Target, a DUF2283 domain-containing protein from an Actinomycetes bacterium: MSTFTLEPELGVAYFKFSESKIDRTVELNPDLNIDLDADGKPVGIEFLRSSPTVPFDRLRDEFAFKLSELDLIRRVLPTI

Starting antibody Fv: VH: EVQLVESGGGLVKPGGSLKLSCAASGFSIYRHVMSWVRQTPEKRLEWVAMIAASESNTYYPDSVKGRFTISRDNAKNTLYLQMSSLRSEDTAMYYCARLRFRTSLEYWGQGTLVTVSA VL: DIQMTQSPASQSASLGESVTITCLASQTINDKSAWYQQKPGKSPQLLIYAEDQLKDGVPSRFSGSGSGTKFSFKISSLQAEDFVSYYCQQRYSLHLTFGGGTKLEIK

Predicted structure:
Amino acid sequence: MSTFTLEPELGVAYFKFSESKIDRTVELNPDLNIDLDADGKPVGIEFLRSSPTVPFDRLRDEFAFKLSELDLIRRVLPTI
Amino acid sequence: EVQLVESGGGLVKPGGSLKLSCAASGFSIYRHVMSWVRQTPEKRLEWVAMIAASESNTYYPDSVKGRFTISRDNAKNTLYLQMSSLRSEDTAMYYCARLRFRTSLEYWGQGTLVTVSA
Amino acid sequence: DIQMTQSPASQSASLGESVTITCLASQTINDKSAWYQQKPGKSPQLLIYAEDQLKDGVPSRFSGSGSGTKFSFKISSLQAEDFVSYYCQQRYSLHLTFGGGTKLEIK
């Protein structure tokens, strides 16, 4: 199930979208890593610092994030 | 490509000071969690310093708190470890490493040797 | 701090065999474990994170398992380059701690 974990002392966070095994990690930009399964679907997103730059259009178009997943990211983003 | 290169190790007498450097390339250290980990002659790995990504808060284990200071220079993309009041038990290979939340210490440098001996 | 008790401290084995190394955490660390390989003269290198996830590029003969307090690291079909040292580590706490290490030696 989806979970969000924040480490405020370190300024990092992780949003997990599935329990699938991570096949590879894409370093999308300096603020974000995307964990993908073997089918290229998102497993999770790692925020590497506070106030990250999140390219929502790229997440949707290049990595097939669902609109519900993008909405969840938008809702937690102010807490990062 | 992420690369970390430590320097500044050497021989120092007990009670002395030494400043280690870690030059980073392939990413900006300003906005990332960075750490120092040492390996003793007995091959034990020990975490010794961490600097947070956002507010640059610093954290230390009790064994070095008050004696070691982690810092960074964003313009030089370089991490530092200032060590003072050195003891023989601080003798170790010192590594800098980047911590990722999911994978922990994914990137390590090659290390720099610190020897504290009379 | 969370203590990581790693066993065995050393292990002999032959090429093609399998070995299992274990770490016991002094409290639950959920899935916040990692395993490192260290070749002589080199820094530790991450092999396994989050209990059972292989880092990109790590051969499939390496595997991890366990949960909570007990974690296992297995190497199947040992190759000559695998006879080096291995460390477990917990990342549940900000105060990172490592197991004592296991040196794998060829028979």

The site is largely made of strands and is rich in acidic residues, including E7, E27, D35 and E46. It also takes in helical E9 and L10 and loop residues such as E19, I22, P30, L48 and R49. Binder residues carry a VH or VL prefix, target residues have none, and numbering is sequential along each chain. All structures and binding effects here are computed, not measured. Each variant is built on the best design so far, called the reference, and compared with it.

With VH R100→K and VL Q53→V, the predicted interaction suffers. In the reference, VH R100 in CDR-H3 lies against E46 and forms a salt bridge with it, while VL Q53 in CDR-L2 has no stable contact. The variant cannot be placed reliably, and this pair alone does not show which replacement is responsible.

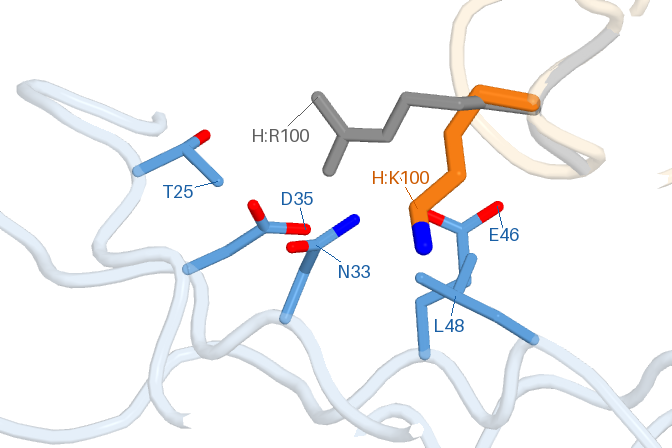
VH R100→K, overlaid on the reference pose, with the old side chain gray, the new one orange, and target residues including D35 and E46 blue. The close-ups each come from a single predicted structure, whose polar contacts are dashed; a bond that most other predictions lack is treated as absent in the text.

VH N57→F with VH R100→Y leaves a weaker predicted binder. VH N57 in CDR-H2 only grazes E9, so the likelier cost is the charge that VH R100 offers E46, which tyrosine cannot supply. With no dependable pose for the variant, that remains an inference.

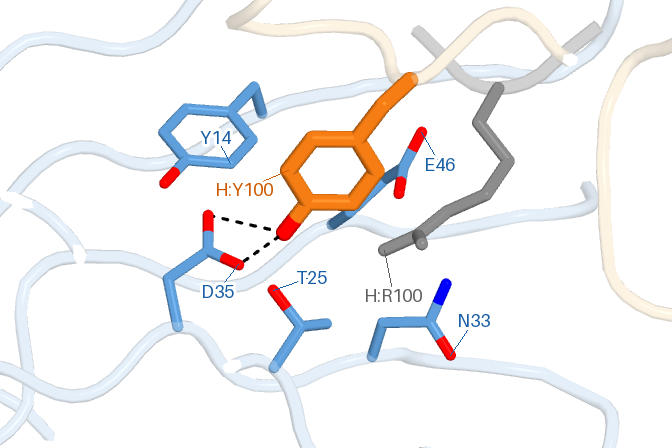
VH R100→Y beside target Y14, D35 and E46.

Relative to the reference, VH R102→Y makes the modelled interaction neither stronger nor weaker. The CDR-H3 arginine rests on Y14 and I22; tyrosine keeps Y14 and trades I22 for packing and a hydrogen bond with K16. The salt bridge from VL R91 to E7 also disappears. Gains and losses may cancel, and the arginine stays.

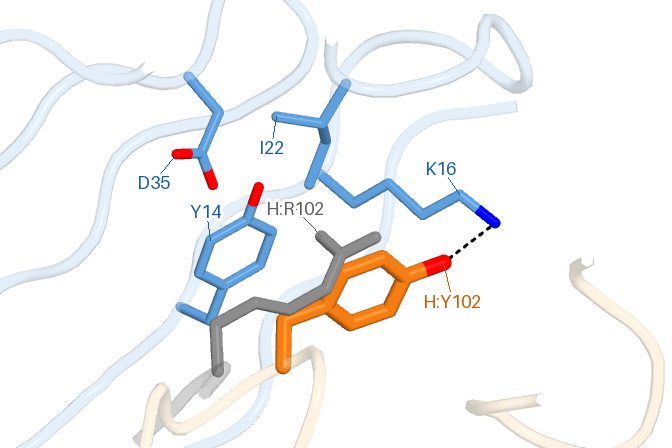
VH R102→Y among target Y14, K16 and I22.

Following VH R100→K alone, the target is expected to be bound less well than by the reference. Again no reliable pose emerges. Lysine keeps the positive charge, so charge alone seems insufficient near E46. Arginine's longer reach and flat guanidinium group, which donates hydrogen bonds in several directions, probably matter too.

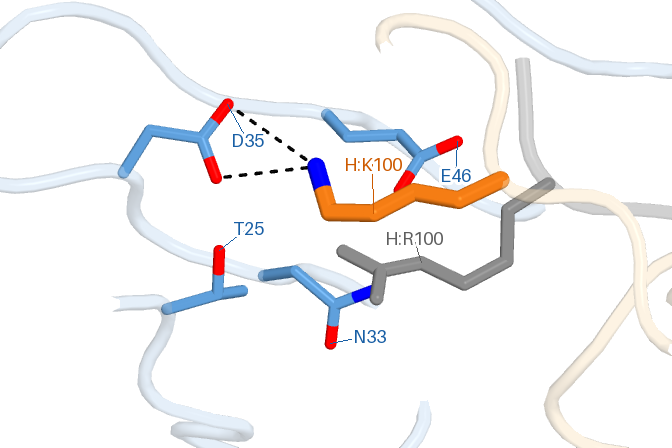
VH R100→K with target T25, N33, D35 and E46.

For VH Y59→N, the computed effect on binding is about nil. The CDR-H2 tyrosine covers E9 and L10 and hydrogen-bonds to the E9 backbone, whereas asparagine hardly reaches E9. New contacts elsewhere may compensate: VH A53 meets L48, VH S54 meets R49, and VL D56 forms a salt bridge with K21. The reference is unchanged.

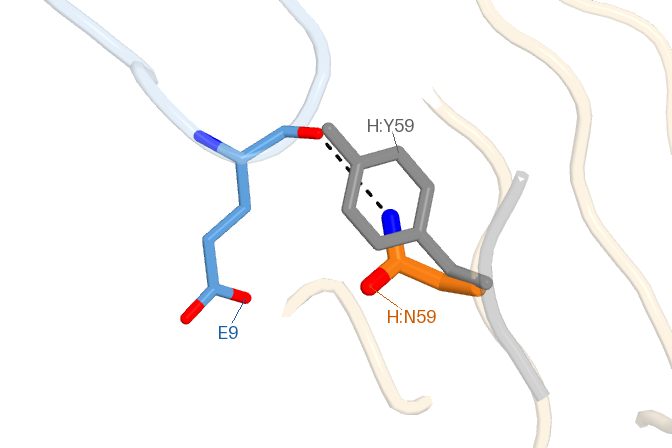
VH Y59→N near target E9, with the old binder overlaid on the new pose.

With VH R31→S and VH E106→D, the predicted interaction benefits. VH R31 in CDR-H1 only brushes L48, but serine sits against E27 and its backbone hydrogen-bonds to N33. Neighbouring VH Y30 now packs against P30 and R49, with a backbone hydrogen bond to R49. VH position 106 in CDR-H3 has no stable contact before or after. The smaller serine plausibly lets CDR-H1 settle closer, although this variant does not separate the replacements. Both enter the reference.

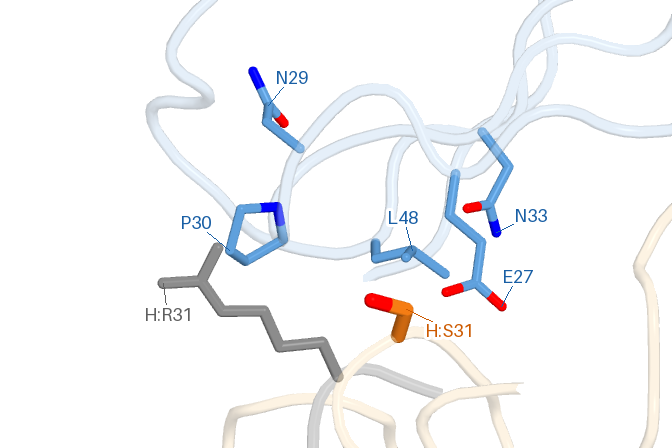
VH R31→S near target E27, N33 and L48, with the old binder overlaid on the new pose.

VH S28→T leaves an about equally good binder in the prediction. This CDR-H1 serine skims E27, while threonine hydrogen-bonds to it through both backbone and side chain. Such bonds may do little more than replace bonds to water. The replacement is not kept.

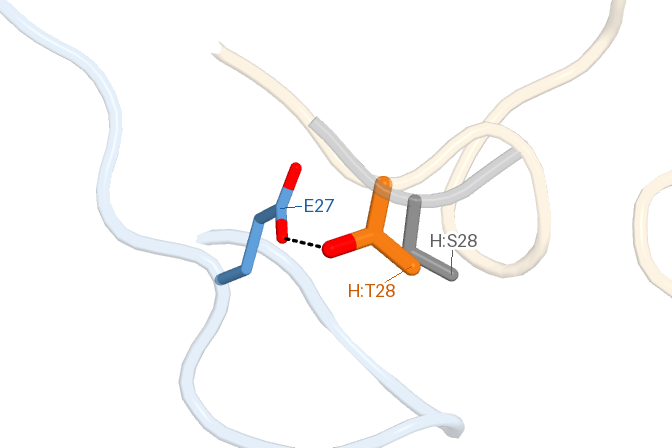
VH S28→T beside target E27.

Relative to the reference, VH S54→Y makes the predicted interaction far weaker. The small CDR-H2 serine lies against R49, and the tyrosine variant has no trustworthy pose. A bulky ring may be hard to accommodate beside this target loop.

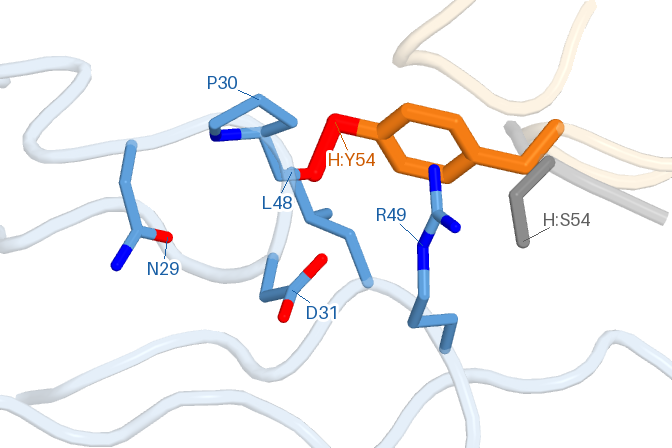
VH S54→Y near target P30, L48 and R49.

Following VH S54→D and VH F101→L, the target is expected to be bound about as well as before. Aspartate rests against R49 as serine does. In CDR-H3, leucine keeps the phenylalanine's packing with T5, V12 and Y14 and its backbone hydrogen bond to E46, while exchanging packing with E46 for A13. VH R102 and VL Y49 lose their contacts with I22. An aliphatic side chain apparently can fill this patch, at least in this pairing, but neither replacement is carried forward.

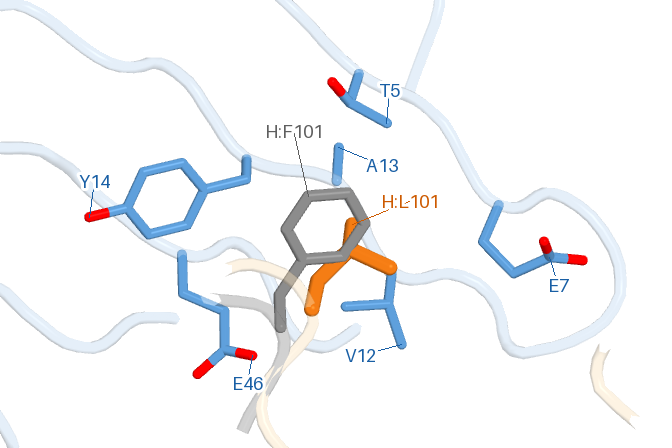
VH F101→L among target T5, V12, A13, Y14 and E46.

For VL Q53→K, the computed effect on binding is favorable. Glutamine makes only glancing contact with E19, S20 and K21. Lysine lies along E19 and K21 and forms a salt bridge with E19, so a long, positive side chain appears to turn a loose contact into a useful one. This variant becomes the reference.

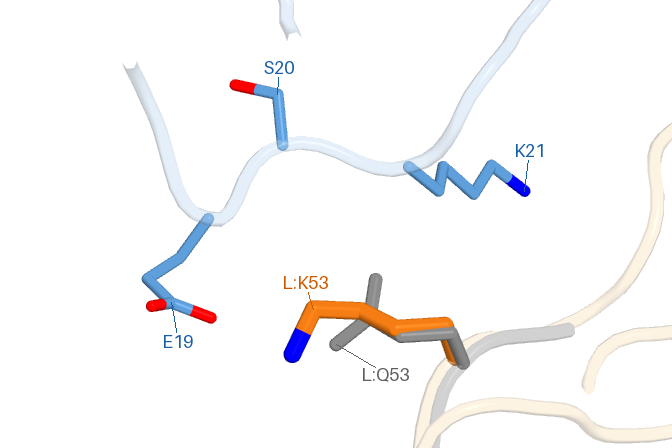
VL Q53→K beside target E19, S20 and K21.

The modelled interaction benefits from VH N57→L. Asparagine grazes E9, and leucine is only lightly in touch with E9, L10 and G11. A more hydrophobic neighbour may suit L10, but the contacts do not really explain the gain. The leucine joins the reference.

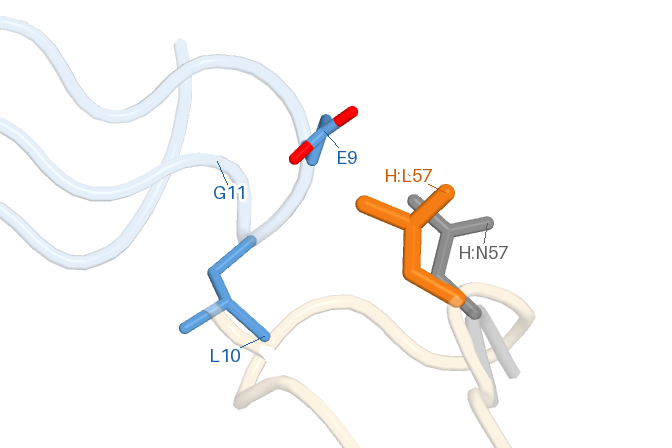
VH N57→L beside target E9, L10 and G11.

VH S54→Y with VH F101→L leaves a much weaker predicted binder. Where serine just brushes L48 and R49, tyrosine presses against them and hydrogen-bonds to the P30 backbone. Leucine gains A13 but gives up T5 and E46. Although VH A53 gains a backbone hydrogen bond with L10, CDR-H1 loses its backbone bonds from VH S28 to E27 and VH Y30 to R49, along with VH Y30 packing against P30. The earlier variants make tyrosine the main suspect.

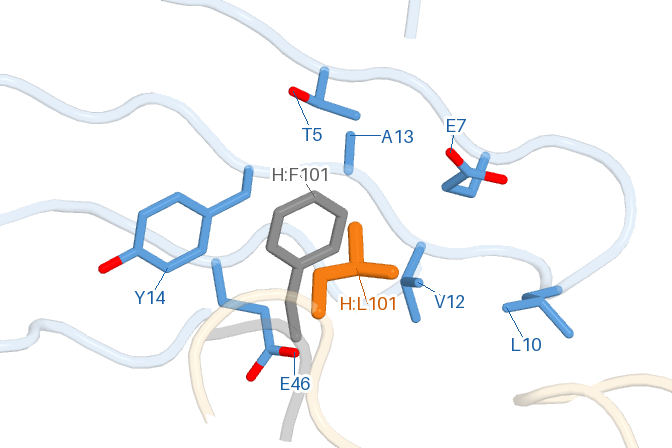
VH F101→L with target E7, V12, A13, Y14 and E46.

Against the same reference, VH S54→Y alone makes the computed interaction far weaker. Tyrosine again bonds to the P30 backbone, here packing against P30, L48 and R49, and the same VH S28 and VH Y30 contacts vanish. This replacement is therefore enough for a large loss. The ring seems to win its own contacts by displacing CDR-H1.

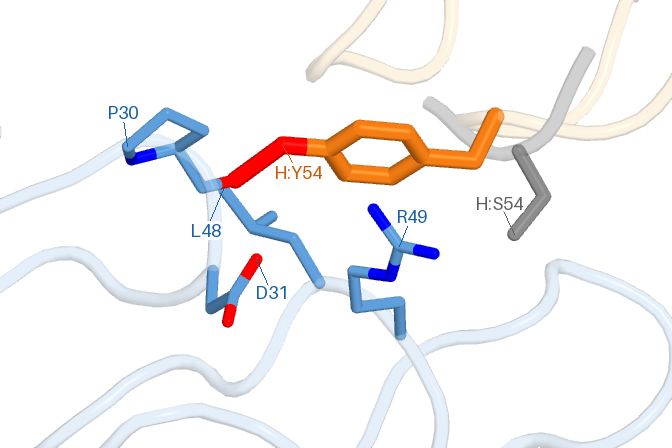
VH S54→Y with target P30, D31, L48 and R49.

Following VH S54→N and VH S56→D, the target is predicted to be bound less well. Asparagine skims L48 and R49 just as serine does, and VH position 56, also in CDR-H2, has no stable contact either way. The contacts leave the loss unexplained. Extra negative charge near an acidic target is one possibility, but neither replacement is tested alone.

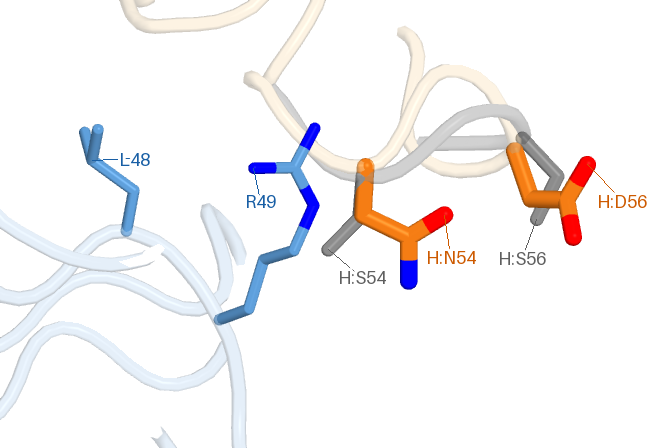
VH S54→N and VH S56→D with target L48 and R49.

For VH S31→R, the computed effect on binding is strongly unfavorable. Arginine keeps serine's contacts with E27 and N33, adds a salt bridge to E27 and a hydrogen bond to its backbone, and reaches N29 and P30. VH L57 gains packing with L10, but VH Y30 loses packing with R49 and VH F101 with V12. Fitting in the long side chain may disturb the wider interface. This reversal also supports serine as the source of the earlier gain alongside VH E106→D.

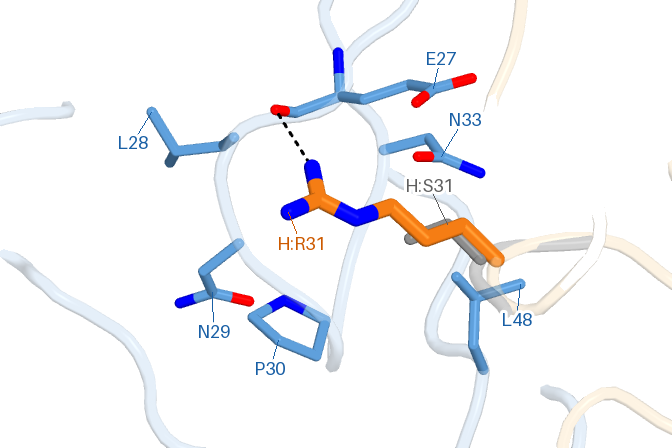
VH S31→R among target E27, N29, P30 and N33.

With VL L94→N, the predicted interaction suffers badly. The CDR-L3 leucine lies against E9 and L10, whereas polar asparagine keeps only E9. CDR-H3 contacts shift as well: VH F101 loses T5, V12 and its backbone bond to E46. Its new contact with I22 and a salt bridge from VH R102 to E7 do not make up the difference. Hydrophobic cover for L10 probably helps hold the neighbouring contacts in register.

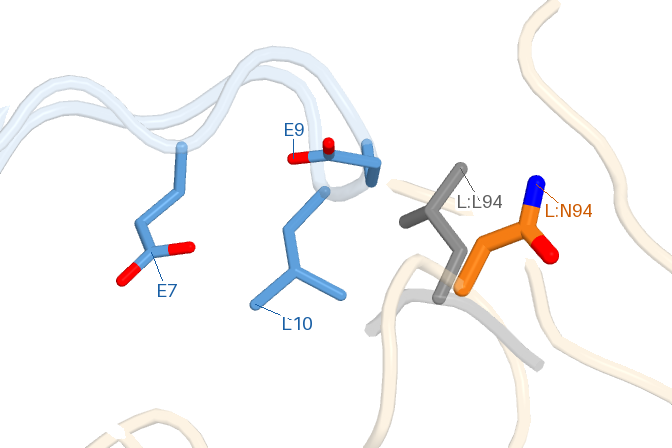
VL L94→N beside target E7, E9 and L10.

VH R100→Q leaves a far weaker binder in the model. In the current reference, arginine hydrogen-bonds to T25 and forms salt bridges with D35 and E46. Neutral glutamine scarcely meets T25, N33 and E46, and VH F101 loses V12. Together with the lysine result, this suggests that the acidic cluster needs both the charge and the shape of arginine.

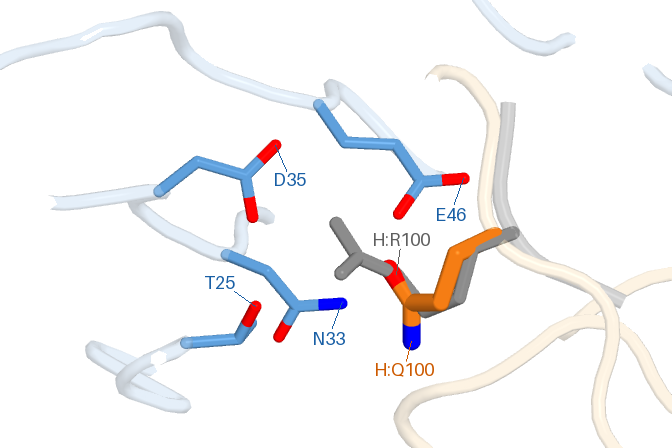
VH R100→Q with target T25, N33, D35 and E46.

Relative to the reference, VH S54→Y with VL L94→I makes the predicted interaction much weaker. Isoleucine preserves the packing with E9 and L10. Tyrosine replaces serine's light touch with packing against R49 and a hydrogen bond to S50. Hydrogen bonds from VH H32 to E27 and from the VH A53 backbone to R49 are lost, although VH H32 now packs against E27 and VH R72 no longer sits near the like-charged R49. Tyrosine's behaviour alone could account for the drop, so the effect of isoleucine stays unresolved.

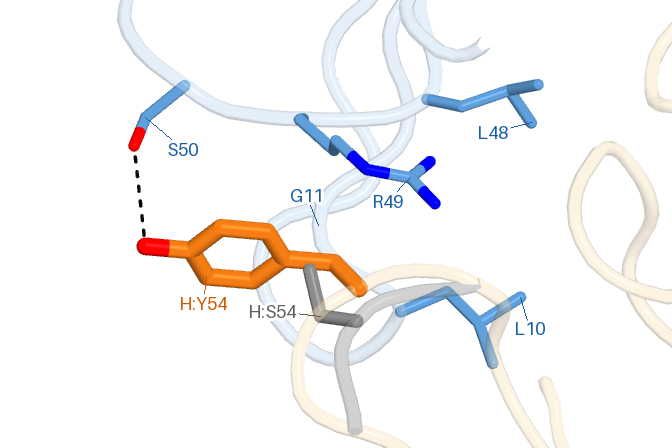
VH S54→Y near target L48, R49 and S50.

The best design overall carries VH R31→S, VH N57→L, VH E106→D and VL Q53→K. It is predicted to bind far better than the starting Fv, and its interface is modelled with confidence.

Final Fv: VH: EVQLVESGGGLVKPGGSLKLSCAASGFSIYSHVMSWVRQTPEKRLEWVAMIAASESLTYYPDSVKGRFTISRDNAKNTLYLQMSSLRSEDTAMYYCARLRFRTSLDYWGQGTLVTVSA VL: DIQMTQSPASQSASLGESVTITCLASQTINDKSAWYQQKPGKSPQLLIYAEDKLKDGVPSRFSGSGSGTKFSFKISSLQAEDFVSYYCQQRYSLHLTFGGGTKLEIK

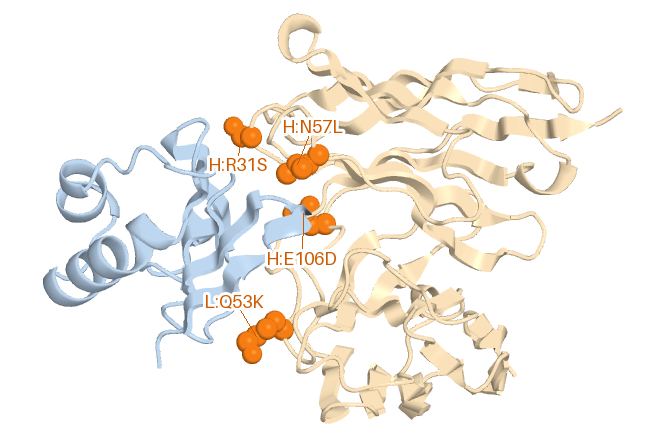
The whole final complex, with the target pale blue, the binder pale orange and the side chains that differ from the start as orange spheres.

The predictions favor a binder that meets this target's acidic residues with well-placed positive charges: arginine at VH 100 for D35 and E46, and lysine at VL 53 for E19. They also favor hydrophobic cover, with VH F101 over T5, V12 and Y14, and VL L94 joining VH M50, VH A52 and VH Y59 around L10. Leucine is preferred to asparagine at nearby VH 57, for unclear reasons. Small side chains at VH 31 and VH 54 appear to let CDR-H1 lie against E27, P30, N33 and R49. VH positions 28, 59 and 102 tolerate the alternatives tried without gaining from them.

The replacements to avoid, by these predictions, are arginine at VH 31, tyrosine at VH 54, a polar residue such as asparagine at VL 94, and loss of arginine at VH 100, even to lysine. Extra contacts made by one large side chain are a poor trade when they cost its neighbours theirs.